Designing a nanobody against ribosomal protein uL30

The target is large ribosomal subunit protein uL30 from Alphaproteobacteria.

Target sequence: MAGKKKETAGTIKVKQIGSPIRRDGIQRLYLKSLGLGKINRVRELQDTPAVRGLITRLQHMVTVVE

Starting nanobody, numbered sequentially along the chain: EVQLVESGGGLVKPGGSLRLSCAASGFTSSINAMAWFRQAPGKEREFVSAIDKDGGTDYADSVKGRFTISRDNAKNSLYLQMNSLRAEDTAVYYCAAEALVLRGGYWVPEVVWGQGTLVTVSS

In silico complex, binder last:
Amino acid sequence: MAGKKKETAGTIKVKQIGSPIRRDGIQRLYLKSLGLGKINRVRELQDTPAVRGLITRLQHMVTVVE
Amino acid sequence: EVQLVESGGGLVKPGGSLRLSCAASGFTSSINAMAWFRQAPGKEREFVSAIDKDGGTDYADSVKGRFTISRDNAKNSLYLQMNSLRAEDTAVYYCAAEALVLRGGYWVPEVVWGQGTLVTVSS
């Protein structure tokens, strides 16, 4: 969701745990969309369906941390 | 409707330079990252470079040090400066961006592609 309103349930912390080496180059684009690209980097992101969709696309390379 | 339009391709001698441009239109918000891919005849499309909205970059090893990706936030435009070109760089270069599409009640990321611009590196 590219929302126009700033109502969110909160944020979600996402950590990159896998390397895009030997992966489809599209996954490198998805990682950049989350502000990732380096293993062990953590980003605090808005918890939106859009961000959750990207996490699903990257399920072997990122994880939600608490 | 969202569109990506590439330009700047052409014929260049080895060692030469070209600058590719990609204009994005129809995106309403949230272009968090854009990328260049390329496809040589008979090969699979391969990643070249990506840039996020904060300027963070990623490069394929084969182009590091020779290619520079950049973007203009205000225009949603993407650029690729290609220096020290080699015959192996001959390909159709595609601009890509992710877009959010509503499917079945969920927003999902999908990749939008341009139509490509041909770069030929030959004597």
């Amino acid at each position: 969701m590219a929302g126009k309103k700033k109502e969110t349930a909160g944020t979600i912390k996402v950590k990159q745990i896998g390397s895009p080496i030997r992966r489809d180059g599209i996954q490198r684009l998805y990682l950049k969309s989350l502000g990732l690209g380096k293993i062990n980097r953590v980003r605090e992101l808005q918890d939106t369906p859009a961000v959750r969709g990207l996490i699903t696309r990257l399920q072997h390379m990122v994880t939600v941390v608490e | 409707e969202v569109q990506l339009v590439e330009s700047g391709g052409g014929l260049v001698k080895p060692g030469g330079s070209l600058r590719l441009s990609c204009a994005a239109s129809g995106f309403t918000s949230s272009i968090n990252a854009m990328a260049w891919f390329r496809q040589a005849p008979g090969k699979e499309r391969e990643f070249v470079s990506a840039i996020d909205k904060d300027g963070g970059t990623d490069y394929a090893d084969s182009v590091k040090g020779r290619f520079t990706i950049s973007r203009d936030n205000a225009k949603n435009s993407l650029y690729l400066q290609m220096n020290s070109l080699r015959a192996e760089d001959t390909a159709v270069y595609y601009c890509a961006a992710e877009a959010l599409v509503l499917r079945g009640g969920y927003w999902v990321p999908e990749v939008v592609w341009g139509q490509g611009t041909l770069v030929t590196v030959s004597s």

All structures and binding outcomes here are computed predictions, not measurements.

1. Binder Asn32 touches target Ser33, Ala35 touches target Leu29, and Tyr59's backbone hydrogen-bonds to target Arg28. Is a variant with aspartate in place of Asn32, leucine in place of Ala35 and arginine in place of Tyr59 affinity-enhancing, affinity-reducing or neutral? Prediction: Strongly affinity-reducing. No reliable pose emerges to explain why. The starting design remains the parent, the best so far.

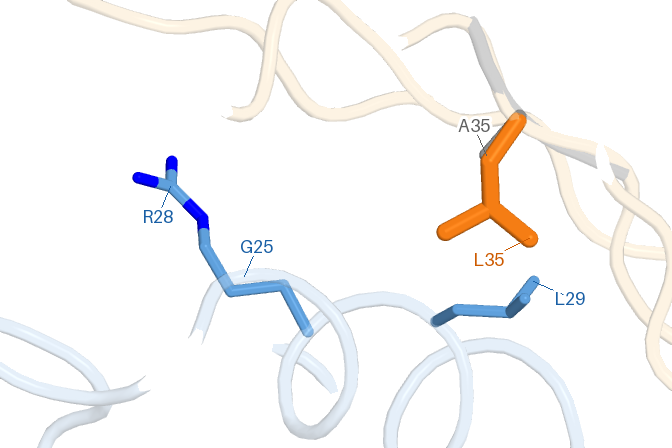
Leucine (orange, new) in place of Ala35 (gray, old), overlaid on the parent's pose, with target Gly25, Arg28 and Leu29 (blue). Each close-up shows one of several predicted models, with close polar atoms joined by dashes; the discussion ignores those that don't recur across predictions.

2. Binder Leu100 rests against target Ala50. Does glutamate in place of Leu100 raise, lower or preserve binding? Prediction: Roughly preserves it. The nanobody docks differently, with Glu100 forming a salt bridge to target Arg22, perhaps an even trade. The parent stays.

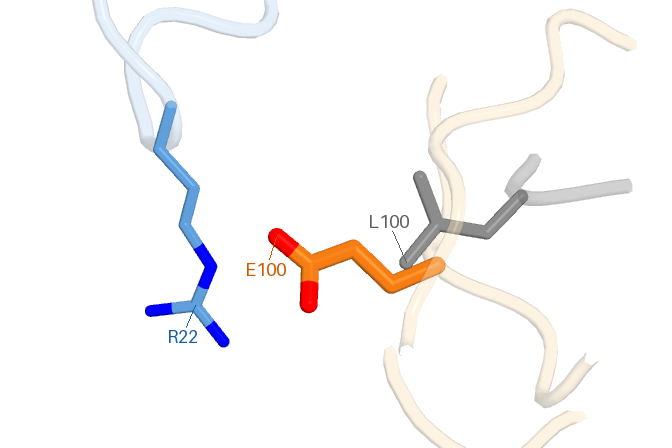
Glutamate in place of Leu100, with target Arg22 and the parent overlaid on the new pose.

3. Binder Asn32 touches target Ser33, Ala33 touches target Lys32 and Ser33, and Leu100 touches target Ala50. How is binding affected by aspartate in place of Asn32, isoleucine in place of Ala33 and arginine in place of Leu100? Prediction: Very negatively. Without a dependable pose, the cause is unclear. The parent stays.

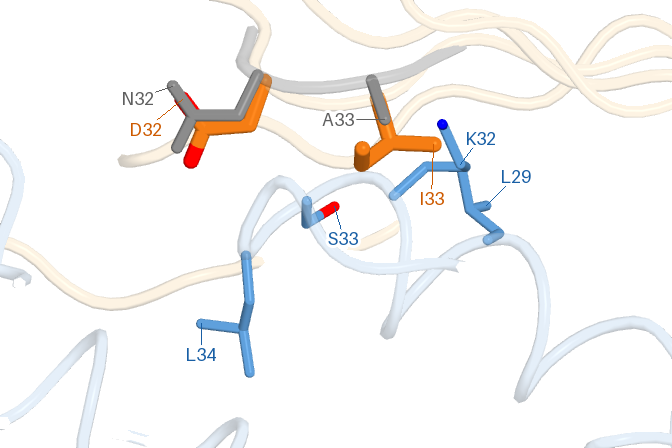
Isoleucine in place of Ala33 and aspartate in place of Asn32, on the parent's pose, with target Lys32 and Ser33.

4. Binder Asn32 contacts target Ser33, Thr57 grazes target Lys32, and Asp58 forms a salt bridge with target Arg28. Would phenylalanine in place of Asn32, aspartate in place of Thr57 and tyrosine in place of Asp58 be a gain or a loss for binding? Prediction: A large loss. No convincing complex results, though removing the charge that pairs with target Arg28 may contribute. None is kept.

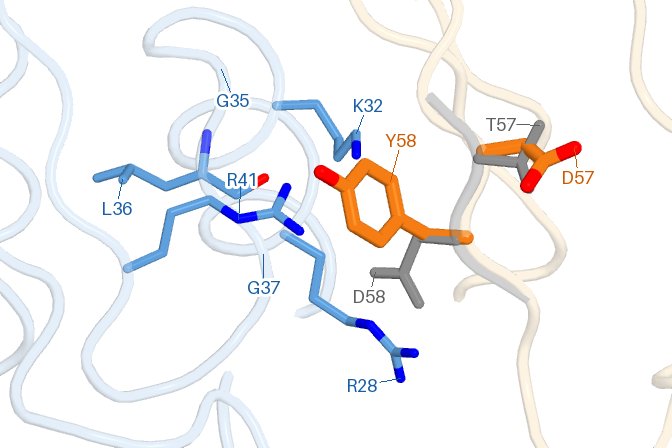
Tyrosine in place of Asp58 and aspartate in place of Thr57, on the parent's pose, with target Arg28 and Lys32.

5. Binder Asp52 forms a salt bridge with target Lys32, Glu98 hydrogen-bonds to target Ser33 and touches target Leu54, and Val108 grazes target Arg57. What is the binding outcome of serine in place of Asp52, leucine in place of Glu98 and proline in place of Val108? Prediction: An improvement. Ser52 touches target Lys32 without the bridge, Pro108 stays marginal, and Leu98 nestles against target Leu29, Tyr30, Ser33 and Leu54. Leucine plausibly suits this largely nonpolar patch, but the round isolates no substitution. All three enter the parent.

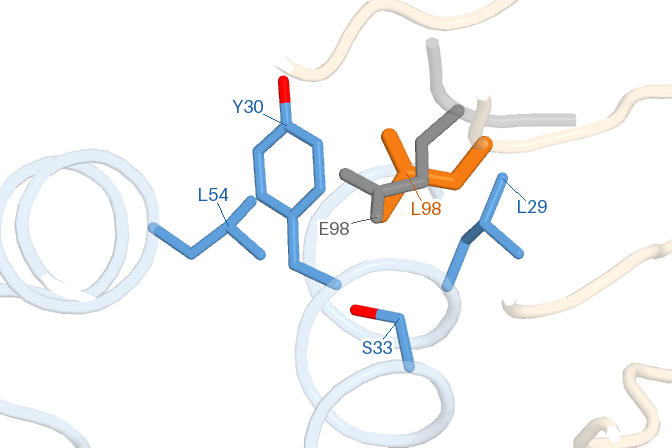
Leucine in place of Glu98, with target Leu29, Tyr30, Ser33 and Leu54.

6. Binder Asp58 pairs with target Arg28. Is binding impaired by glutamate in place of Asp58? Prediction: Yes, impaired. Glu58 keeps the salt bridge and lies against the arginine, but binder Tyr59 loses its backbone hydrogen bond there. The longer acid may disturb a geometry that allows both interactions. Asp58 stays.

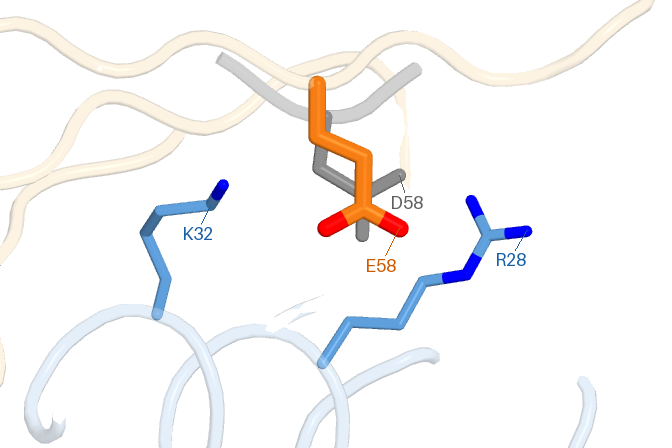
Glutamate in place of Asp58, with target Arg28 and Lys32.

7. Binder Pro109 touches target Ala50 and Leu54, with a backbone hydrogen bond to target Arg57. Is phenylalanine in place of Pro109 affinity-enhancing, affinity-reducing or neutral? Prediction: Affinity-enhancing. Phe109 keeps the same partners, although binder Val111 loses contact with target Ile26. The aromatic ring probably covers the nonpolar helix surface more fully. Phe109 joins the parent.

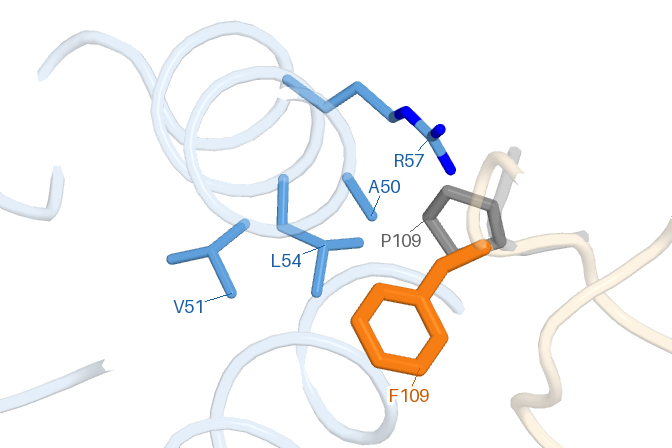
Phenylalanine in place of Pro109, with target Ala50, Leu54 and Arg57.

8. Binder Thr57 skims target Lys32, Asp58 pairs with target Arg28, and Leu98 contacts target Leu29, Tyr30 and Leu54. Do aspartate in place of Thr57, glutamine in place of Asp58 and arginine in place of Leu98 raise, lower or preserve binding? Prediction: They lower it sharply. The docking is uncertain, but a lost salt bridge and a charge in a nonpolar patch could both hurt. The parent stays.

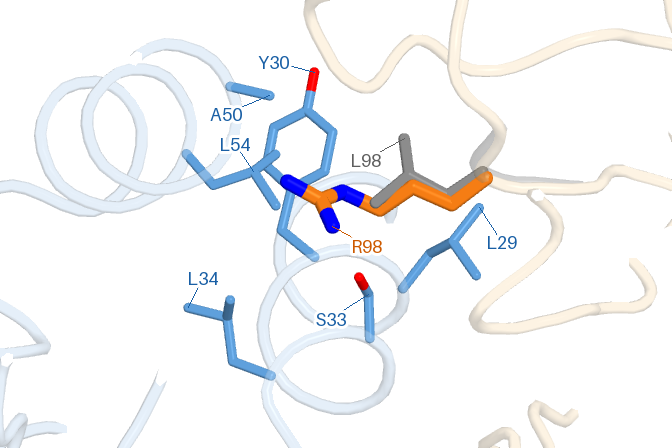
Arginine in place of Leu98, on the parent's pose, with target Leu29, Tyr30 and Leu54.

9. Binder Phe109 lies against target Ala50 and Leu54. How is binding affected by valine in place of Phe109? Prediction: Negatively. Valine keeps these partners and the backbone bond to target Arg57, while binder Ala35 loses target Leu29. The smaller side chain likely buries less surface. Phe109 stays.

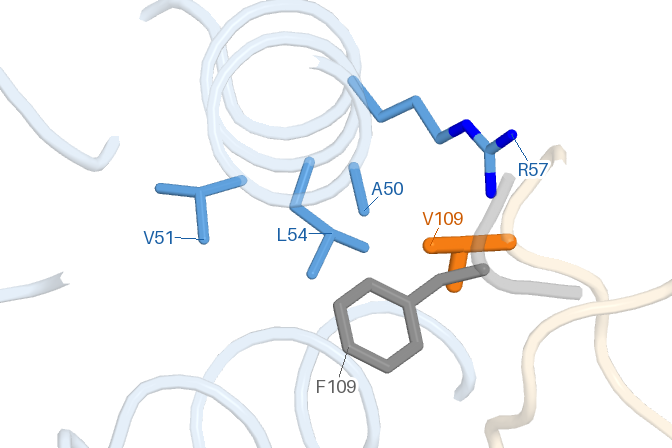
Valine in place of Phe109, with target Ala50, Leu54 and Arg57.

10. Binder Ser52 touches target Lys32, and Leu98 touches target Leu29, Tyr30 and Leu54. Would aspartate in place of both Ser52 and Leu98 be a gain or a loss for binding? Prediction: A loss. In a different pose, Asp52 touches target Ile26 near the like-charged target Asp24, while Asp98 touches target Gly25 and forms a salt bridge with target Arg28. Losing the nonpolar leucine may unseat the earlier arrangement. Neither is kept.

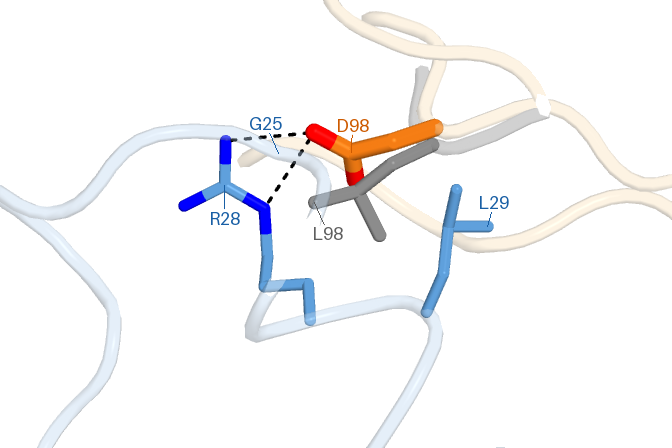
Aspartate in place of Leu98, with target Gly25 and Arg28 and the parent overlaid on the new pose.

11. Binder Ala33 touches target Ser33, Tyr59's backbone bonds to target Arg28, and Leu98 contacts target Leu29, Tyr30 and Leu54. What is the binding outcome of histidine in place of Ala33, phenylalanine in place of Tyr59 and isoleucine in place of Leu98? Prediction: A large reduction. The pose is too uncertain to reveal a cause. The parent stays.

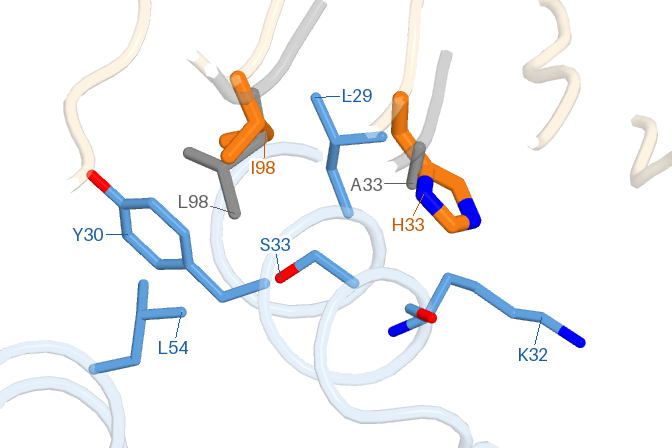
Isoleucine in place of Leu98 and histidine in place of Ala33, with target Leu29, Tyr30, Ser33 and Leu54.

12. Binder Ser52 sits against target Lys32. Is binding impaired by tryptophan in place of Ser52? Prediction: Yes, severely. Trp52 contacts target Leu29 and Lys32 and hydrogen-bonds to target Ser33, but the pose shifts. Binder Asn32 and Ala33 lose target Ser33, and binder Ala35 loses target Leu29, suggesting that the bulky ring pries their loop, CDR1, away. Ser52 stays.

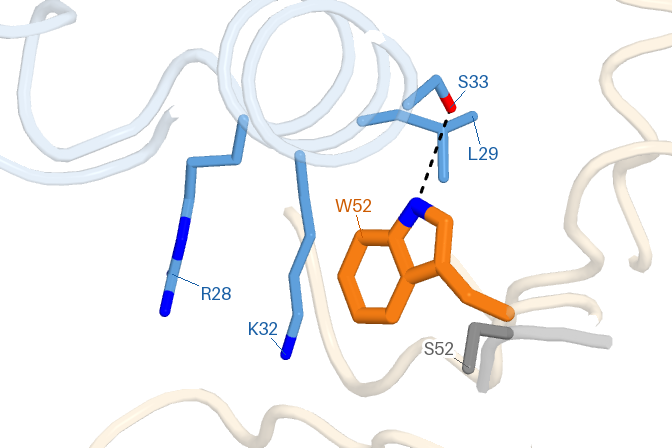
Tryptophan in place of Ser52, with target Leu29, Lys32 and Ser33 and the parent overlaid on the new pose.

13. Binder Ala33 contacts target Ser33, and Tyr59's backbone bonds to target Arg28. Is a variant with glycine in place of Ala33 and leucine in place of Tyr59 affinity-enhancing, affinity-reducing or neutral? Prediction: Affinity-enhancing. Gly33 gains a backbone hydrogen bond to target Ser33 and Leu59 retains the bond to target Arg28, though binder Leu98 loses target Leu29. Glycine may let the backbone approach more closely, but either substitution could be responsible. Both enter the parent.

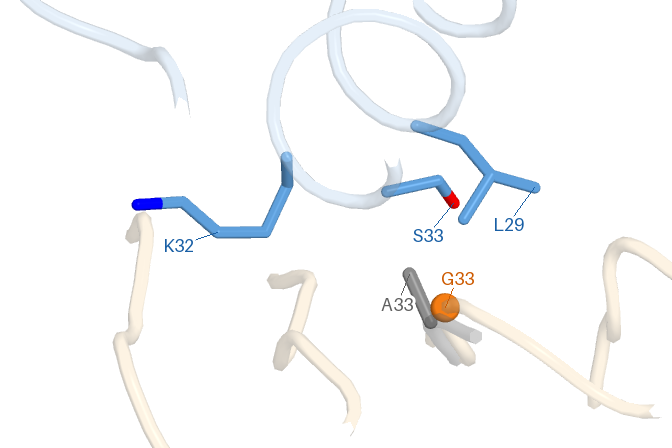
Glycine in place of Ala33, with target Leu29, Lys32 and Ser33.

14. Binder Gly33 hydrogen-bonds to target Ser33, while binder Ile51 and Thr57 only brush target Lys32. Do glutamate in place of Gly33, proline in place of Ile51 and histidine in place of Thr57 raise, lower or preserve binding? Prediction: They lower it greatly. Glu33 trades the bond for contact with target Leu29, Lys32 and Ser33, Pro51 gains a backbone bond to target Lys32, and His57 finds no stable partner. Binder Ala35, Phe47 and Ser52 each lose contact with a target residue, possibly through crowding or backbone distortion. The parent stays.

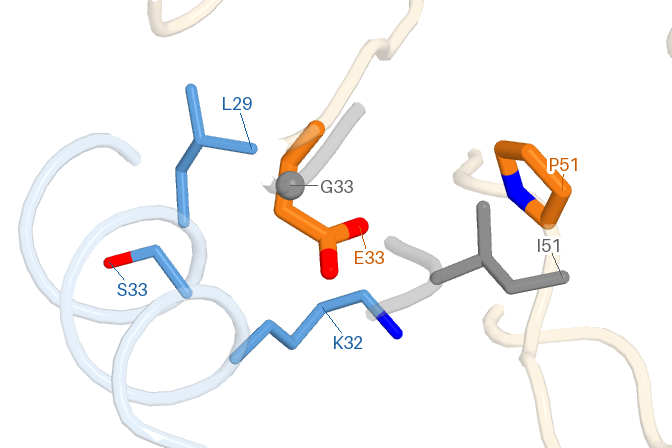
Glutamate in place of Gly33 and proline in place of Ile51, with target Leu29, Lys32 and Ser33.

15. Binder Ser52 touches target Lys32. How is binding affected by aspartate in place of Ser52? Prediction: Negatively. The salt bridge to the lysine returns, so contacts alone do not explain this. Stripping water from the charges may cost more than their pairing repays. Ser52 stays.

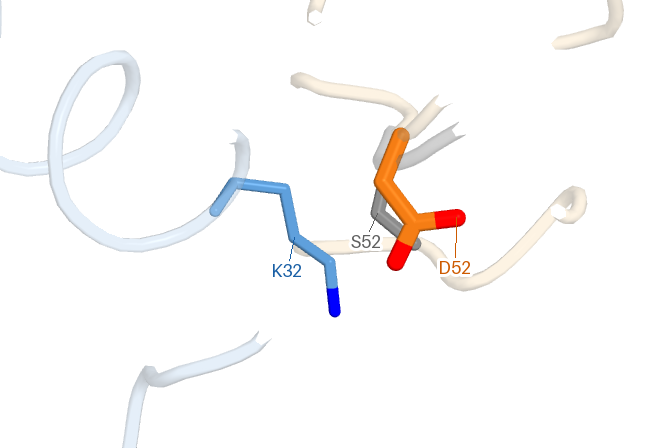
Aspartate in place of Ser52, with target Lys32.

16. Binder Gly33 bonds to target Ser33, Thr57 skims target Lys32, and Phe109 engages target Ala50, Leu54 and Arg57. Would arginine in place of Gly33, glutamine in place of Thr57 and leucine in place of Phe109 be a gain or a loss for binding? Prediction: A large loss. No trustworthy pose appears, leaving crowding by the new arginine as just one possibility. None is kept.

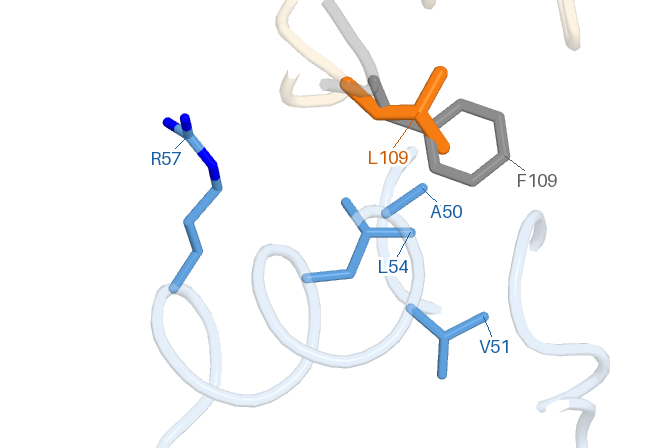
Leucine in place of Phe109, with target Ala50, Leu54 and Arg57.

17. Binder Phe109 covers target Ala50 and Leu54, with a backbone bond to target Arg57. What is the binding outcome of proline in place of Phe109? Prediction: A reduction. Proline keeps these contacts, again suggesting that the broader aromatic surface matters. Phe109 stays.

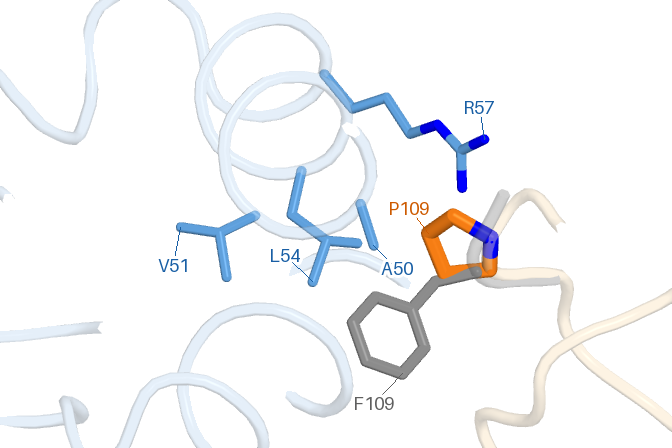
Proline in place of Phe109, with target Ala50, Leu54 and Arg57.

The best design comes from round 13 and carries Gly33, Ser52, Leu59, Leu98, Pro108 and Phe109. It is predicted to bind far better than the start, with moderate confidence in the modelled interface.

Final sequence: EVQLVESGGGLVKPGGSLRLSCAASGFTSSINGMAWFRQAPGKEREFVSAISKDGGTDLADSVKGRFTISRDNAKNSLYLQMNSLRAEDTAVYYCAALALVLRGGYWPFEVVWGQGTLVTVSS

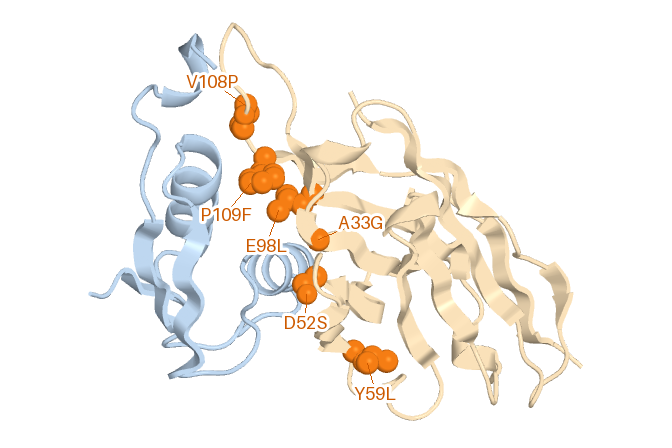
The final complex, with the target pale blue, the binder pale orange and side chains that differ from the start as orange spheres.

What does this target want from a binder? The predictions favor nonpolar coverage of its helices. In the binder's CDR3 loop, that means leucine at 98 against target Tyr30 and Leu54, and phenylalanine, rather than valine or proline, at 109 against target Ala50 and Leu54. Binder Phe37, Phe47, Val111 and Trp113, never varied, together cover target Gly25, Ile26, Arg28 and Leu29.

Near target Lys32 and Ser33, the predictions favor small, uncharged binder residues: serine at 52 and, less certainly, glycine at 33. Target Arg28 appears best served by aspartate at binder position 58 alongside a backbone hydrogen bond from 59. The predictions argue against bulk or an acid at 52, a longer acid at 58 and, from combined substitutions only, charge at 98 or large residues at 33. An added salt bridge does not by itself ensure better predicted binding.